Side-chain replacements in a nanobody directed at an M23 family metallopeptidase

The target is an M23 family metallopeptidase, or possibly one domain of it, from an unclassified Corynebacterium. The site is a set of strands and adjoining loops bearing both hydrophobic and charged side chains. All structures and effects described here come from computation, and none from experiment.

Target sequence: MLLGLFPFPIPSRATSTTPLERNYISPITATADPGKITHGFDPPKKKWLAGHRGVDLAATVGQDIYAAQDGVIAFVGIVAGTPVLSIDHNDGIRTTYQPIDVTNPDISQGTVIQAGQVIGKLSPVGISHGQGLHWGARTGKDTYINPLSLLGAPVIRLKPLSNQ

Starting nanobody: QVQLQESGGGLVQAGGSLRLSCAASGSISSLNRMGWYRQAPGKLRELVAAIYITGVIRYADSVKGRFTISRDNAKNTVYLQMNSLKAEDTAVYYCNAQDNDGDDFEAYWGQGTQVTVSS

Predicted starting complex, target first:
Amino acid sequence: MLLGLFPFPIPSRATSTTPLERNYISPITATADPGKITHGFDPPKKKWLAGHRGVDLAATVGQDIYAAQDGVIAFVGIVAGTPVLSIDHNDGIRTTYQPIDVTNPDISQGTVIQAGQVIGKLSPVGISHGQGLHWGARTGKDTYINPLSLLGAPVIRLKPLSNQ
Amino acid sequence: QVQLQESGGGLVQAGGSLRLSCAASGSISSLNRMGWYRQAPGKLRELVAAIYITGVIRYADSVKGRFTISRDNAKNTVYLQMNSLKAEDTAVYYCNAQDNDGDDFEAYWGQGTQVTVSS
């Protein structure tokens, strides 16, 4: 039985066939535990259809929001009345955080960010459906992935849709 | 909508140098990020270097100090200067570009150029 969840020491099995281990953290908990999921990932079949292109995570207005992984700030601004921040990660994934007030003036497009760094606070401003954070992940235009699939250890997997 | 044209690949002896170029053309609004990935046989595609329109640069650890990325924003062209080449640098090198649309983006890929480093 495993184990200890804090990061494995460099394992003797450095030749693992897994090409890239994604050890993202939740923007709410700053750990692999996502926190309370209030609305799951349900992408539309066509881009004009209704759906849910990320997940909603319970959070309170003013709560700190954390970068889910190392990267570079790709966008900070207002999208359809909602304040939004996005981060480009080295693996080609862009994560998006909304509604978020970016209060640190040193955080702007091009800023280098580390996982777990505070990137802003949950904003009361937005047309979004919830009291929480909408967290999204994409690999290109209209190519959304479930951001929960990016979370690292512990070994507990949230894979209700992995067989679809 | 955007086409990427790589050039500068080829065969080179270990310790040698090559310079790759990639020019973007087509319907371009603003390329937030341009860069290079590589793929060797039997391996996954990996980031080599990326340069953002803001001037921020990222390198893979395996190439730091040997490779230099630069870009000419007016020409939408990115360059990769590869010095002190090693056999493990042998791969197909792919240009990659990213065009922002607010918080969204579009990603484009070149067809690749072969770099072969002989001992």

Numbering is sequential along each chain, without an antibody scheme. Replaced residues belong to the nanobody and their contact partners to the target. Each variant is compared with the parent sequence, the best design up to that point.

(1) D103A and D104S alter CDR3. Asp103 lies against Phe75 and Val79, Asp104 forms a salt bridge with Arg138, and both make backbone hydrogen bonds with Arg94. The predicted consequence for complex formation is a large loss, with no reliable binding geometry. Removing two carboxylates near target arginines may be responsible.

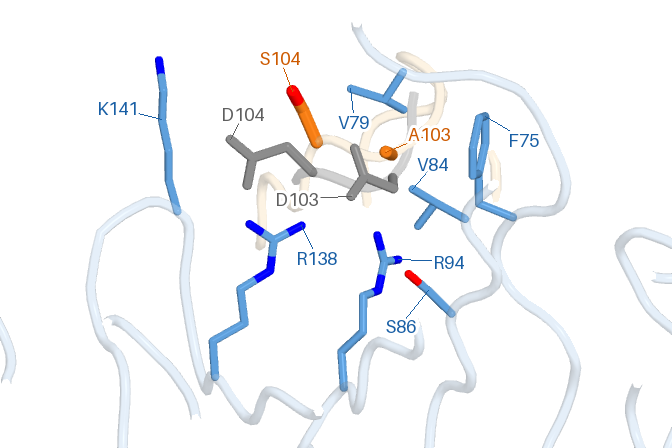
D103A and D104S near target Phe75, Arg94 and Arg138, with old side chains gray, new ones orange and target residues blue. The close-ups each come from a single predicted structure, whose polar contacts are dashed; the text counts only contacts that most of the models share.

(2) D101T, G102I, D103N and F105Y also change CDR3. Asp101 grazes Lys141, Gly102 and Asp103 meet Phe75 and Arg94, and Phe105 rests on Arg94 and the stretch from Arg138 to Gly140. It would seem that predicted affinity ends far lower. The complex is too uncertain to single out a cause.

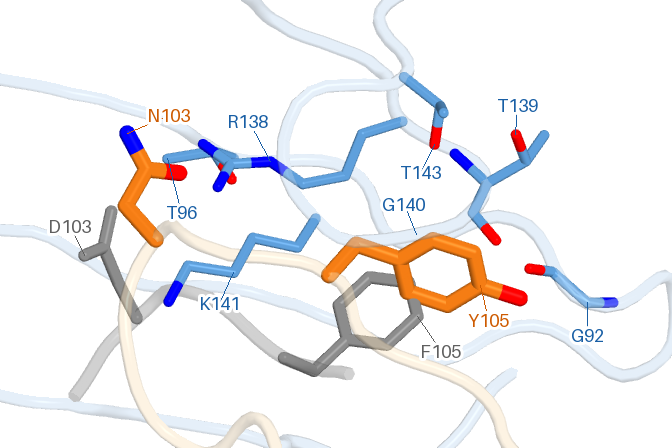
F105Y and D103N, superposed on the parent pose, near target Arg138, Gly140 and Lys141.

(3) D99E lengthens a CDR3 residue with no stable contact, while D103Y places an aromatic ring at the position facing Phe75. The prediction classifies the variant as affinity-reducing. No dependable arrangement emerges; tyrosine may be too bulky here.

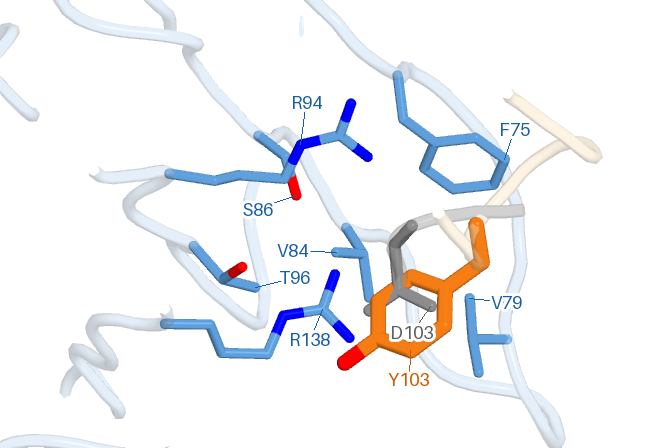
D103Y near target Phe75, Val79 and Arg94.

(4) D104E extends the partner of Arg138, and F105I removes the ring lying against Arg94 and Gly140. This is probably a much worse binder, and the model cannot place it. Since the charge is conserved, side-chain reach or shape may be at fault.

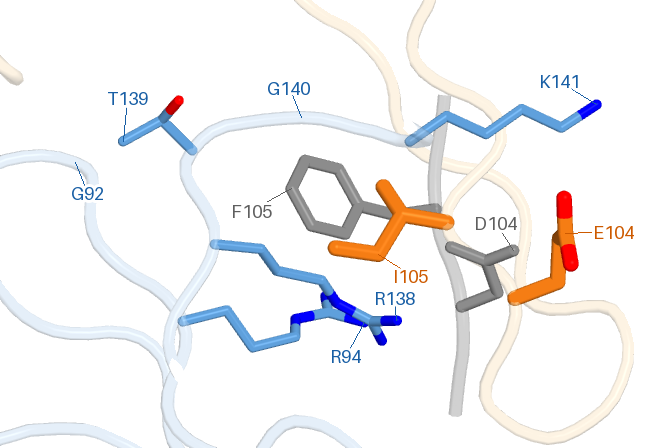
F105I and D104E near target Arg94, Arg138 and Lys141.

(5) D103M and F105Q put flexible chains in place of the aspartate on Phe75 and the ring beside Arg138. The computed effect on association is a large loss. No settled complex results, possibly because glutamine lacks the broad nonpolar face of phenylalanine.

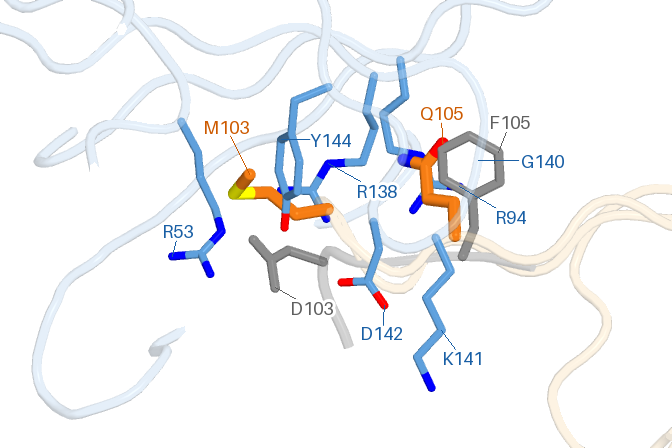
D103M and F105Q, superposed on the parent pose, near target Arg94, Arg138 and Lys141.

(6) Y52V shrinks the CDR2 residue resting on Val72, and E106D shortens the CDR3 residue against Lys141. Together they appear to leave modelled affinity far lower. The orientation is unresolved, but valine may cover Val72 less well than a ring does.

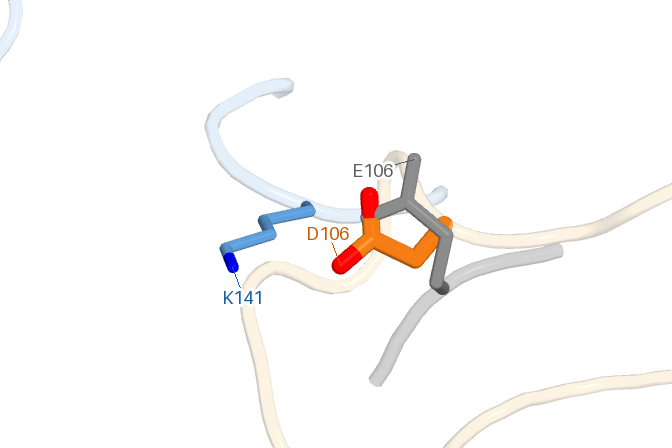
E106D, superposed on the parent pose, near target Lys141.

(7) D101R reverses a charge at the edge of Lys141, and D103T removes another beside Phe75 and Arg94. The pair is classed as strongly affinity-reducing in the model, with no clear pose. A more positive loop plausibly suits this basic patch poorly.

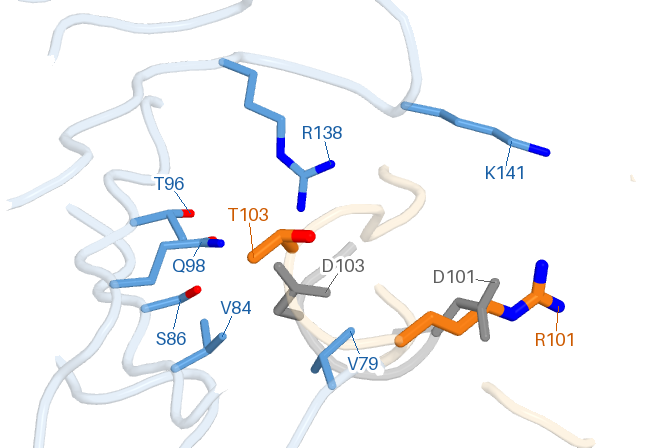
D103T and D101R near target Val79, Arg138 and Lys141.

(8) Y52Q and F105K replace the rings on Val72 and beside Arg94 and Arg138. A much weaker binder is expected, and its placement is uncertain. Both aromatic surfaces disappear, and lysine may also be repelled by the arginines.

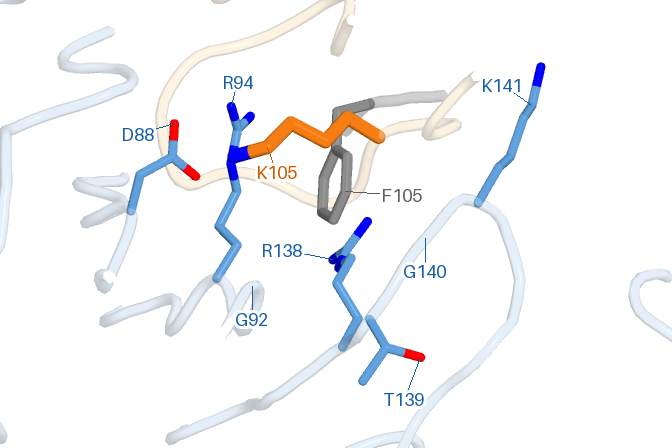
F105K, superposed on the parent pose, near target Arg94, Arg138 and Lys141.

(9) Y52W enlarges the ring on Val72, while D103L makes the neighbour of Phe75 nonpolar. Complex formation suffers a large predicted loss. Without a trustworthy structure, crowding by tryptophan cannot be distinguished from a poor fit of leucine.

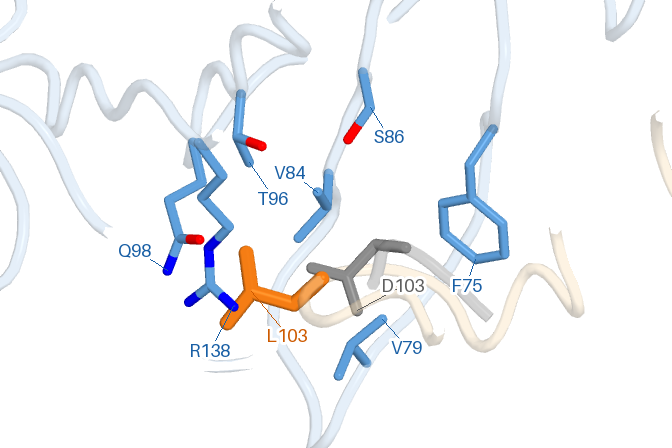
D103L near target Phe75, Val79 and Val84.

(10) R33Q, Y52H, R58S and D104N span all three CDRs. Arg33 brushes His89, Tyr52 and Arg58 rest on Val72, and Asp104 pairs with Arg138. Predicted affinity seems to stay about where it was, and the parent is kept. The nanobody adopts a different pose: Gln33 hydrogen-bonds to the backbone of Ile78 and Ala80, His52 meets Ala80, Ser58 grazes Gly81, and Asn104 hydrogen-bonds to Arg138. These contacts may offset those surrendered.

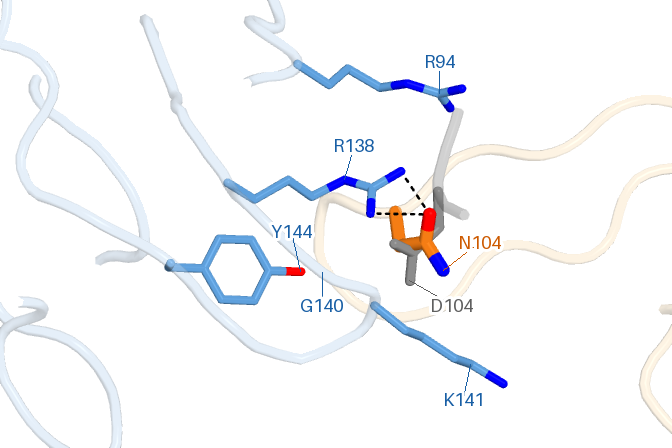
D104N near target Arg94, Arg138 and Lys141.

(11) V56S changes the CDR2 contact with Gly110, and Q98M a faint CDR3 contact with Asp88 and Arg94. D103T and F105Y accompany them, at the positions on Phe75 and Arg138. The computed classification is strongly affinity-reducing, with no credible complex. The recurrence of F105Y suggests, without proving, that its hydroxyl is unwelcome.

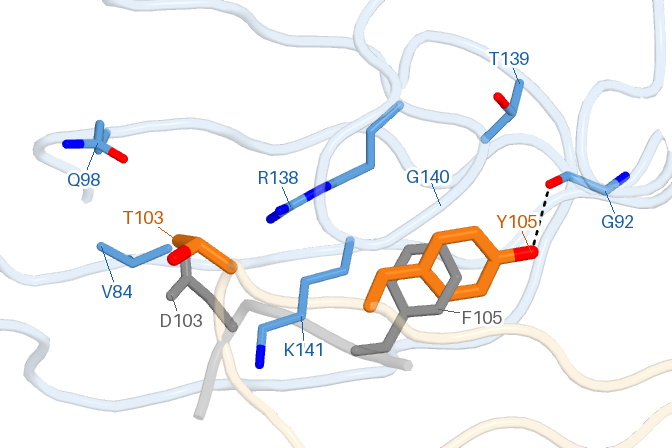
F105Y and D103T near target Val84, Arg138 and Lys141.

(12) N100D acidifies a CDR3 residue hydrogen-bonded to Arg94, and E106F replaces the glutamate against Lys141. The variant is probably a worse binder. Its geometry is undetermined, leaving the loss unexplained.

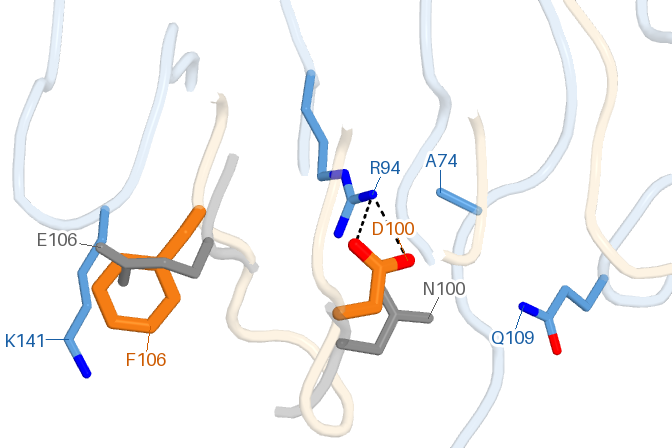
N100D and E106F near target Ala74, Arg94 and Lys141.

(13) N100Q and D101E each add a methylene, to the partner of Arg94 and to the residue grazing Lys141. The predicted consequence for complex formation is a large gain, and this becomes the parent sequence. Gln100 keeps the Arg94 bond and reaches the backbone of Ala74, whereas Glu101 has no stable contact. As the pose shifts, nanobody Gln98 bonds to Arg94, and nanobody Asp103 leaves Val79 but gains a hydrogen bond to Ser86 and a salt bridge with Arg94. This richer polar network probably contributes, although neither replacement is tested alone.

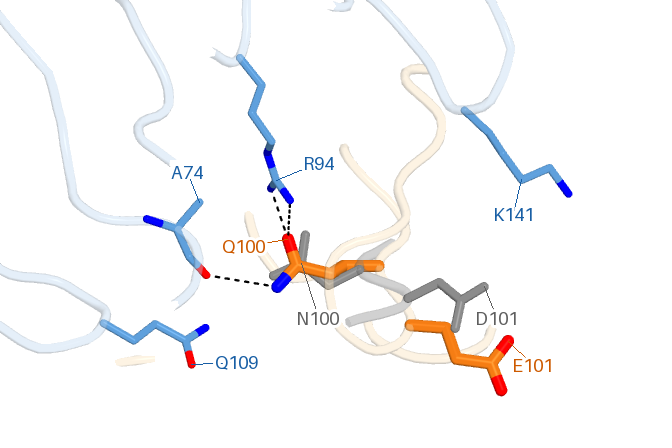
N100Q and D101E near target Ala74, Arg94 and Lys141.

(14) D103E lengthens the aspartate now bridging Arg94 and Arg138, and D104L removes a further salt bridge to Arg138. It would seem that these leave computed affinity far lower. No firm pose remains, perhaps because the pairing with the arginines is disturbed at both positions.

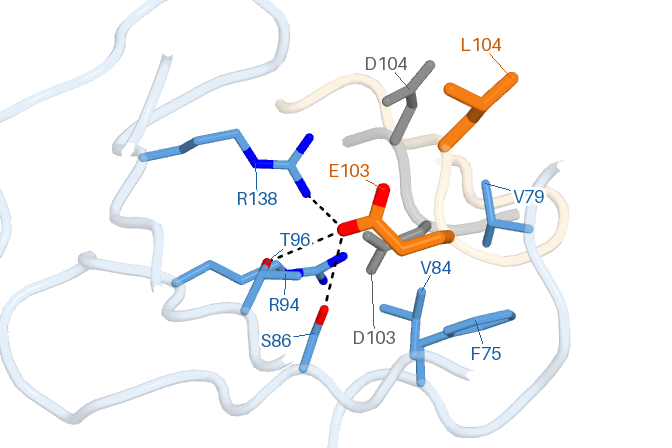
D103E and D104L near target Phe75, Arg94 and Arg138.

(15) V56T and R58L lie in CDR2, where Val56 touches Gly110 and Arg58 lies across Val72 and Val112. The prediction classes them as affinity-enhancing, and both are carried forward. In a shifted pose, both new residues rest on Val72, and Thr56 hydrogen-bonds to the Gly110 backbone. Threonine offers valine's shape with an added hydroxyl, and leucine plausibly suits the nonpolar surface.

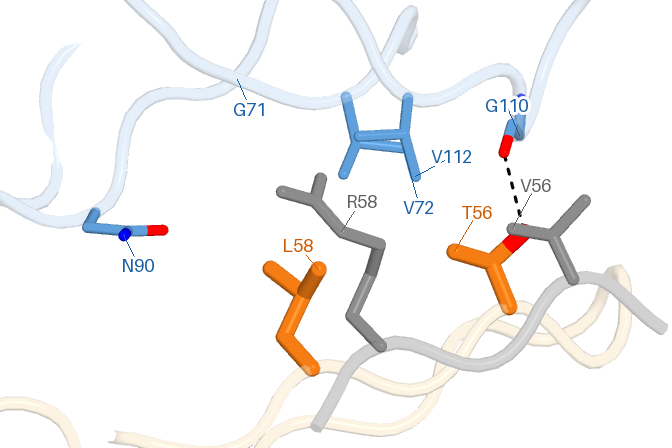
R58L and V56T near target Val72, Gly110 and Val112.

(16) N32H replaces a CDR1 residue hydrogen-bonded to Gln109, and L58I moves the branch point of the side chain on Val72. This is probably neutral for binding, so the parent stands. Ile58 stays on Val72, while His32 meets Ala74 and bonds to Asp88 and Gln109. Nanobody Gln98 loses its own bond to Asp88 as the pose adjusts, which may cancel the benefit.

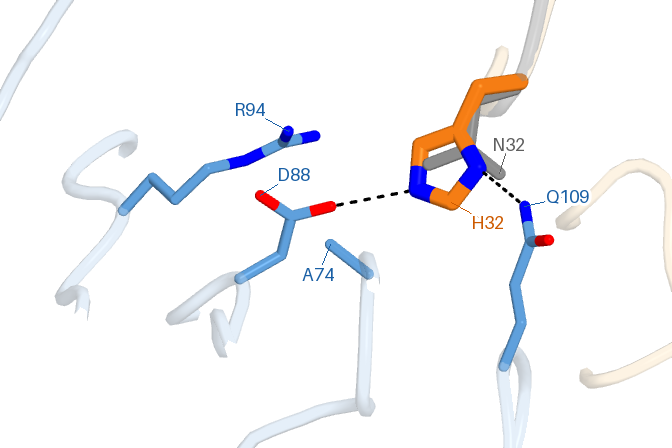
N32H near target Ala74, Asp88 and Gln109.

(17) T54M and T56M replace the CDR2 threonines at Gly110, while D103W and D104Y replace the aspartates paired with Arg138. The modelled result for association is a large loss, with no convincing geometry. Added bulk and lost polar bonds could both contribute.

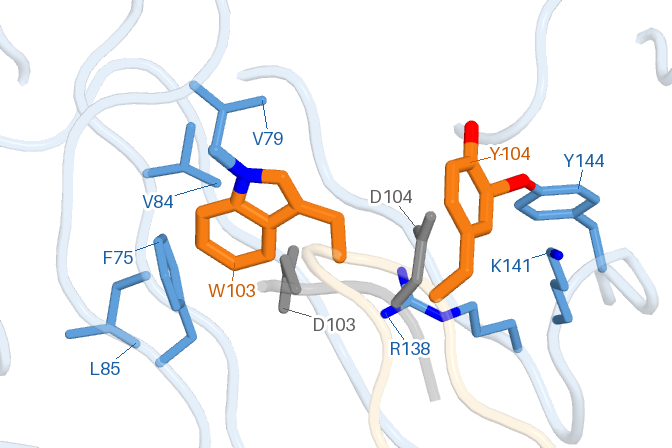
D103W and D104Y near target Phe75, Arg138 and Lys141.

(18) N32S, Q98E, D103I and E106D are introduced together. Asn32 bonds to Gln109, Gln98 to Asp88 and Arg94, Asp103 to Ser86 and both arginines, and Glu106 to the Lys141 backbone. They appear to leave predicted affinity higher, and all are retained. Glu98 forms a salt bridge with Arg94, Ile103 rests on Phe75, Ser32 only skims Gln109, and Asp106 has no stable partner. The pose shifts, pairing nanobody Arg33 with Asp88, though near the like-charged Arg94. Glu98 may take over charge pairing and so permit a hydrophobic residue at 103, but no replacement is isolated.

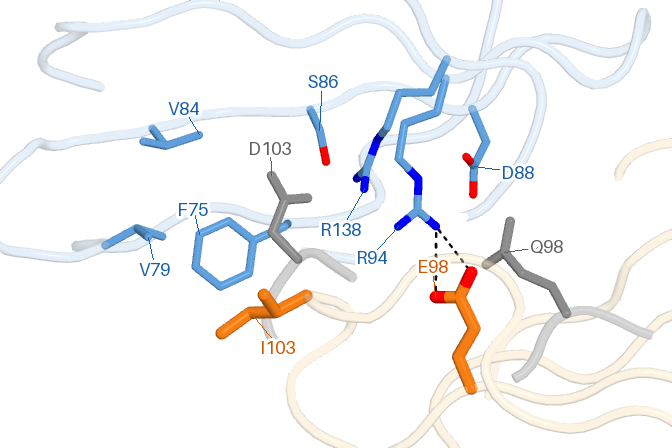
D103I and Q98E near target Phe75, Asp88 and Arg94.

This last variant is the best overall, with a confidently modelled interface and far better predicted binding than the start. It carries N32S, V56T, R58L, Q98E, N100Q, D101E, D103I and E106D.

Final sequence: QVQLQESGGGLVQAGGSLRLSCAASGSISSLSRMGWYRQAPGKLRELVAAIYITGTILYADSVKGRFTISRDNAKNTVYLQMNSLKAEDTAVYYCNAEDQEGIDFDAYWGQGTQVTVSS

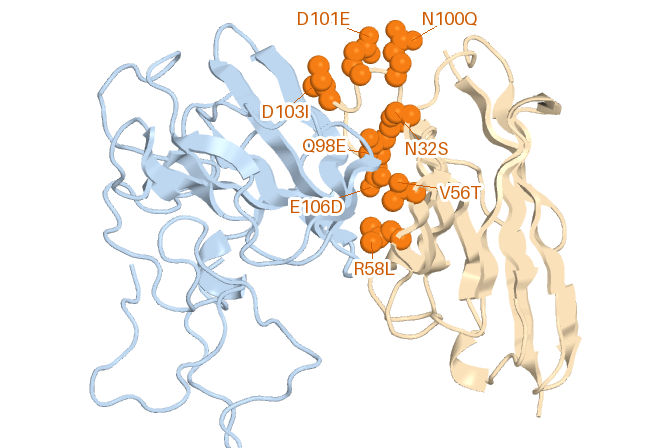
The final complex, with the target pale blue, the nanobody pale orange and side chains that differ from the start as orange spheres.

For this target, the predictions favor a nanobody that meets the basic patch with both an acid and a ring: Glu98 pairs with target Arg94, and Phe105 lies against target Arg94, Arg138, Gly140 and Lys141. Position 103 can offer target Phe75 an isoleucine, at least alongside Glu98. Glutamine at 100 and glutamate at 101 are favored as a pair, although neither is a principal contact in the final complex.

Elsewhere, the models favor Tyr52 on target Val72 and Asp88, the small hydroxyl-bearing Thr56 at the target Gly110 backbone, and an aliphatic residue at 58, which ends beside target Asp88 to Asn90. Nanobody Arg33 pairs with Asp88, and nanobody Leu47, Tyr59 and Asp61 engage Asn90. The predictions disfavor replacing Phe105, putting aromatic bulk at 103, changing 103 and 104 together, and adding positive charge to CDR3, although each warning rests on variants with several replacements.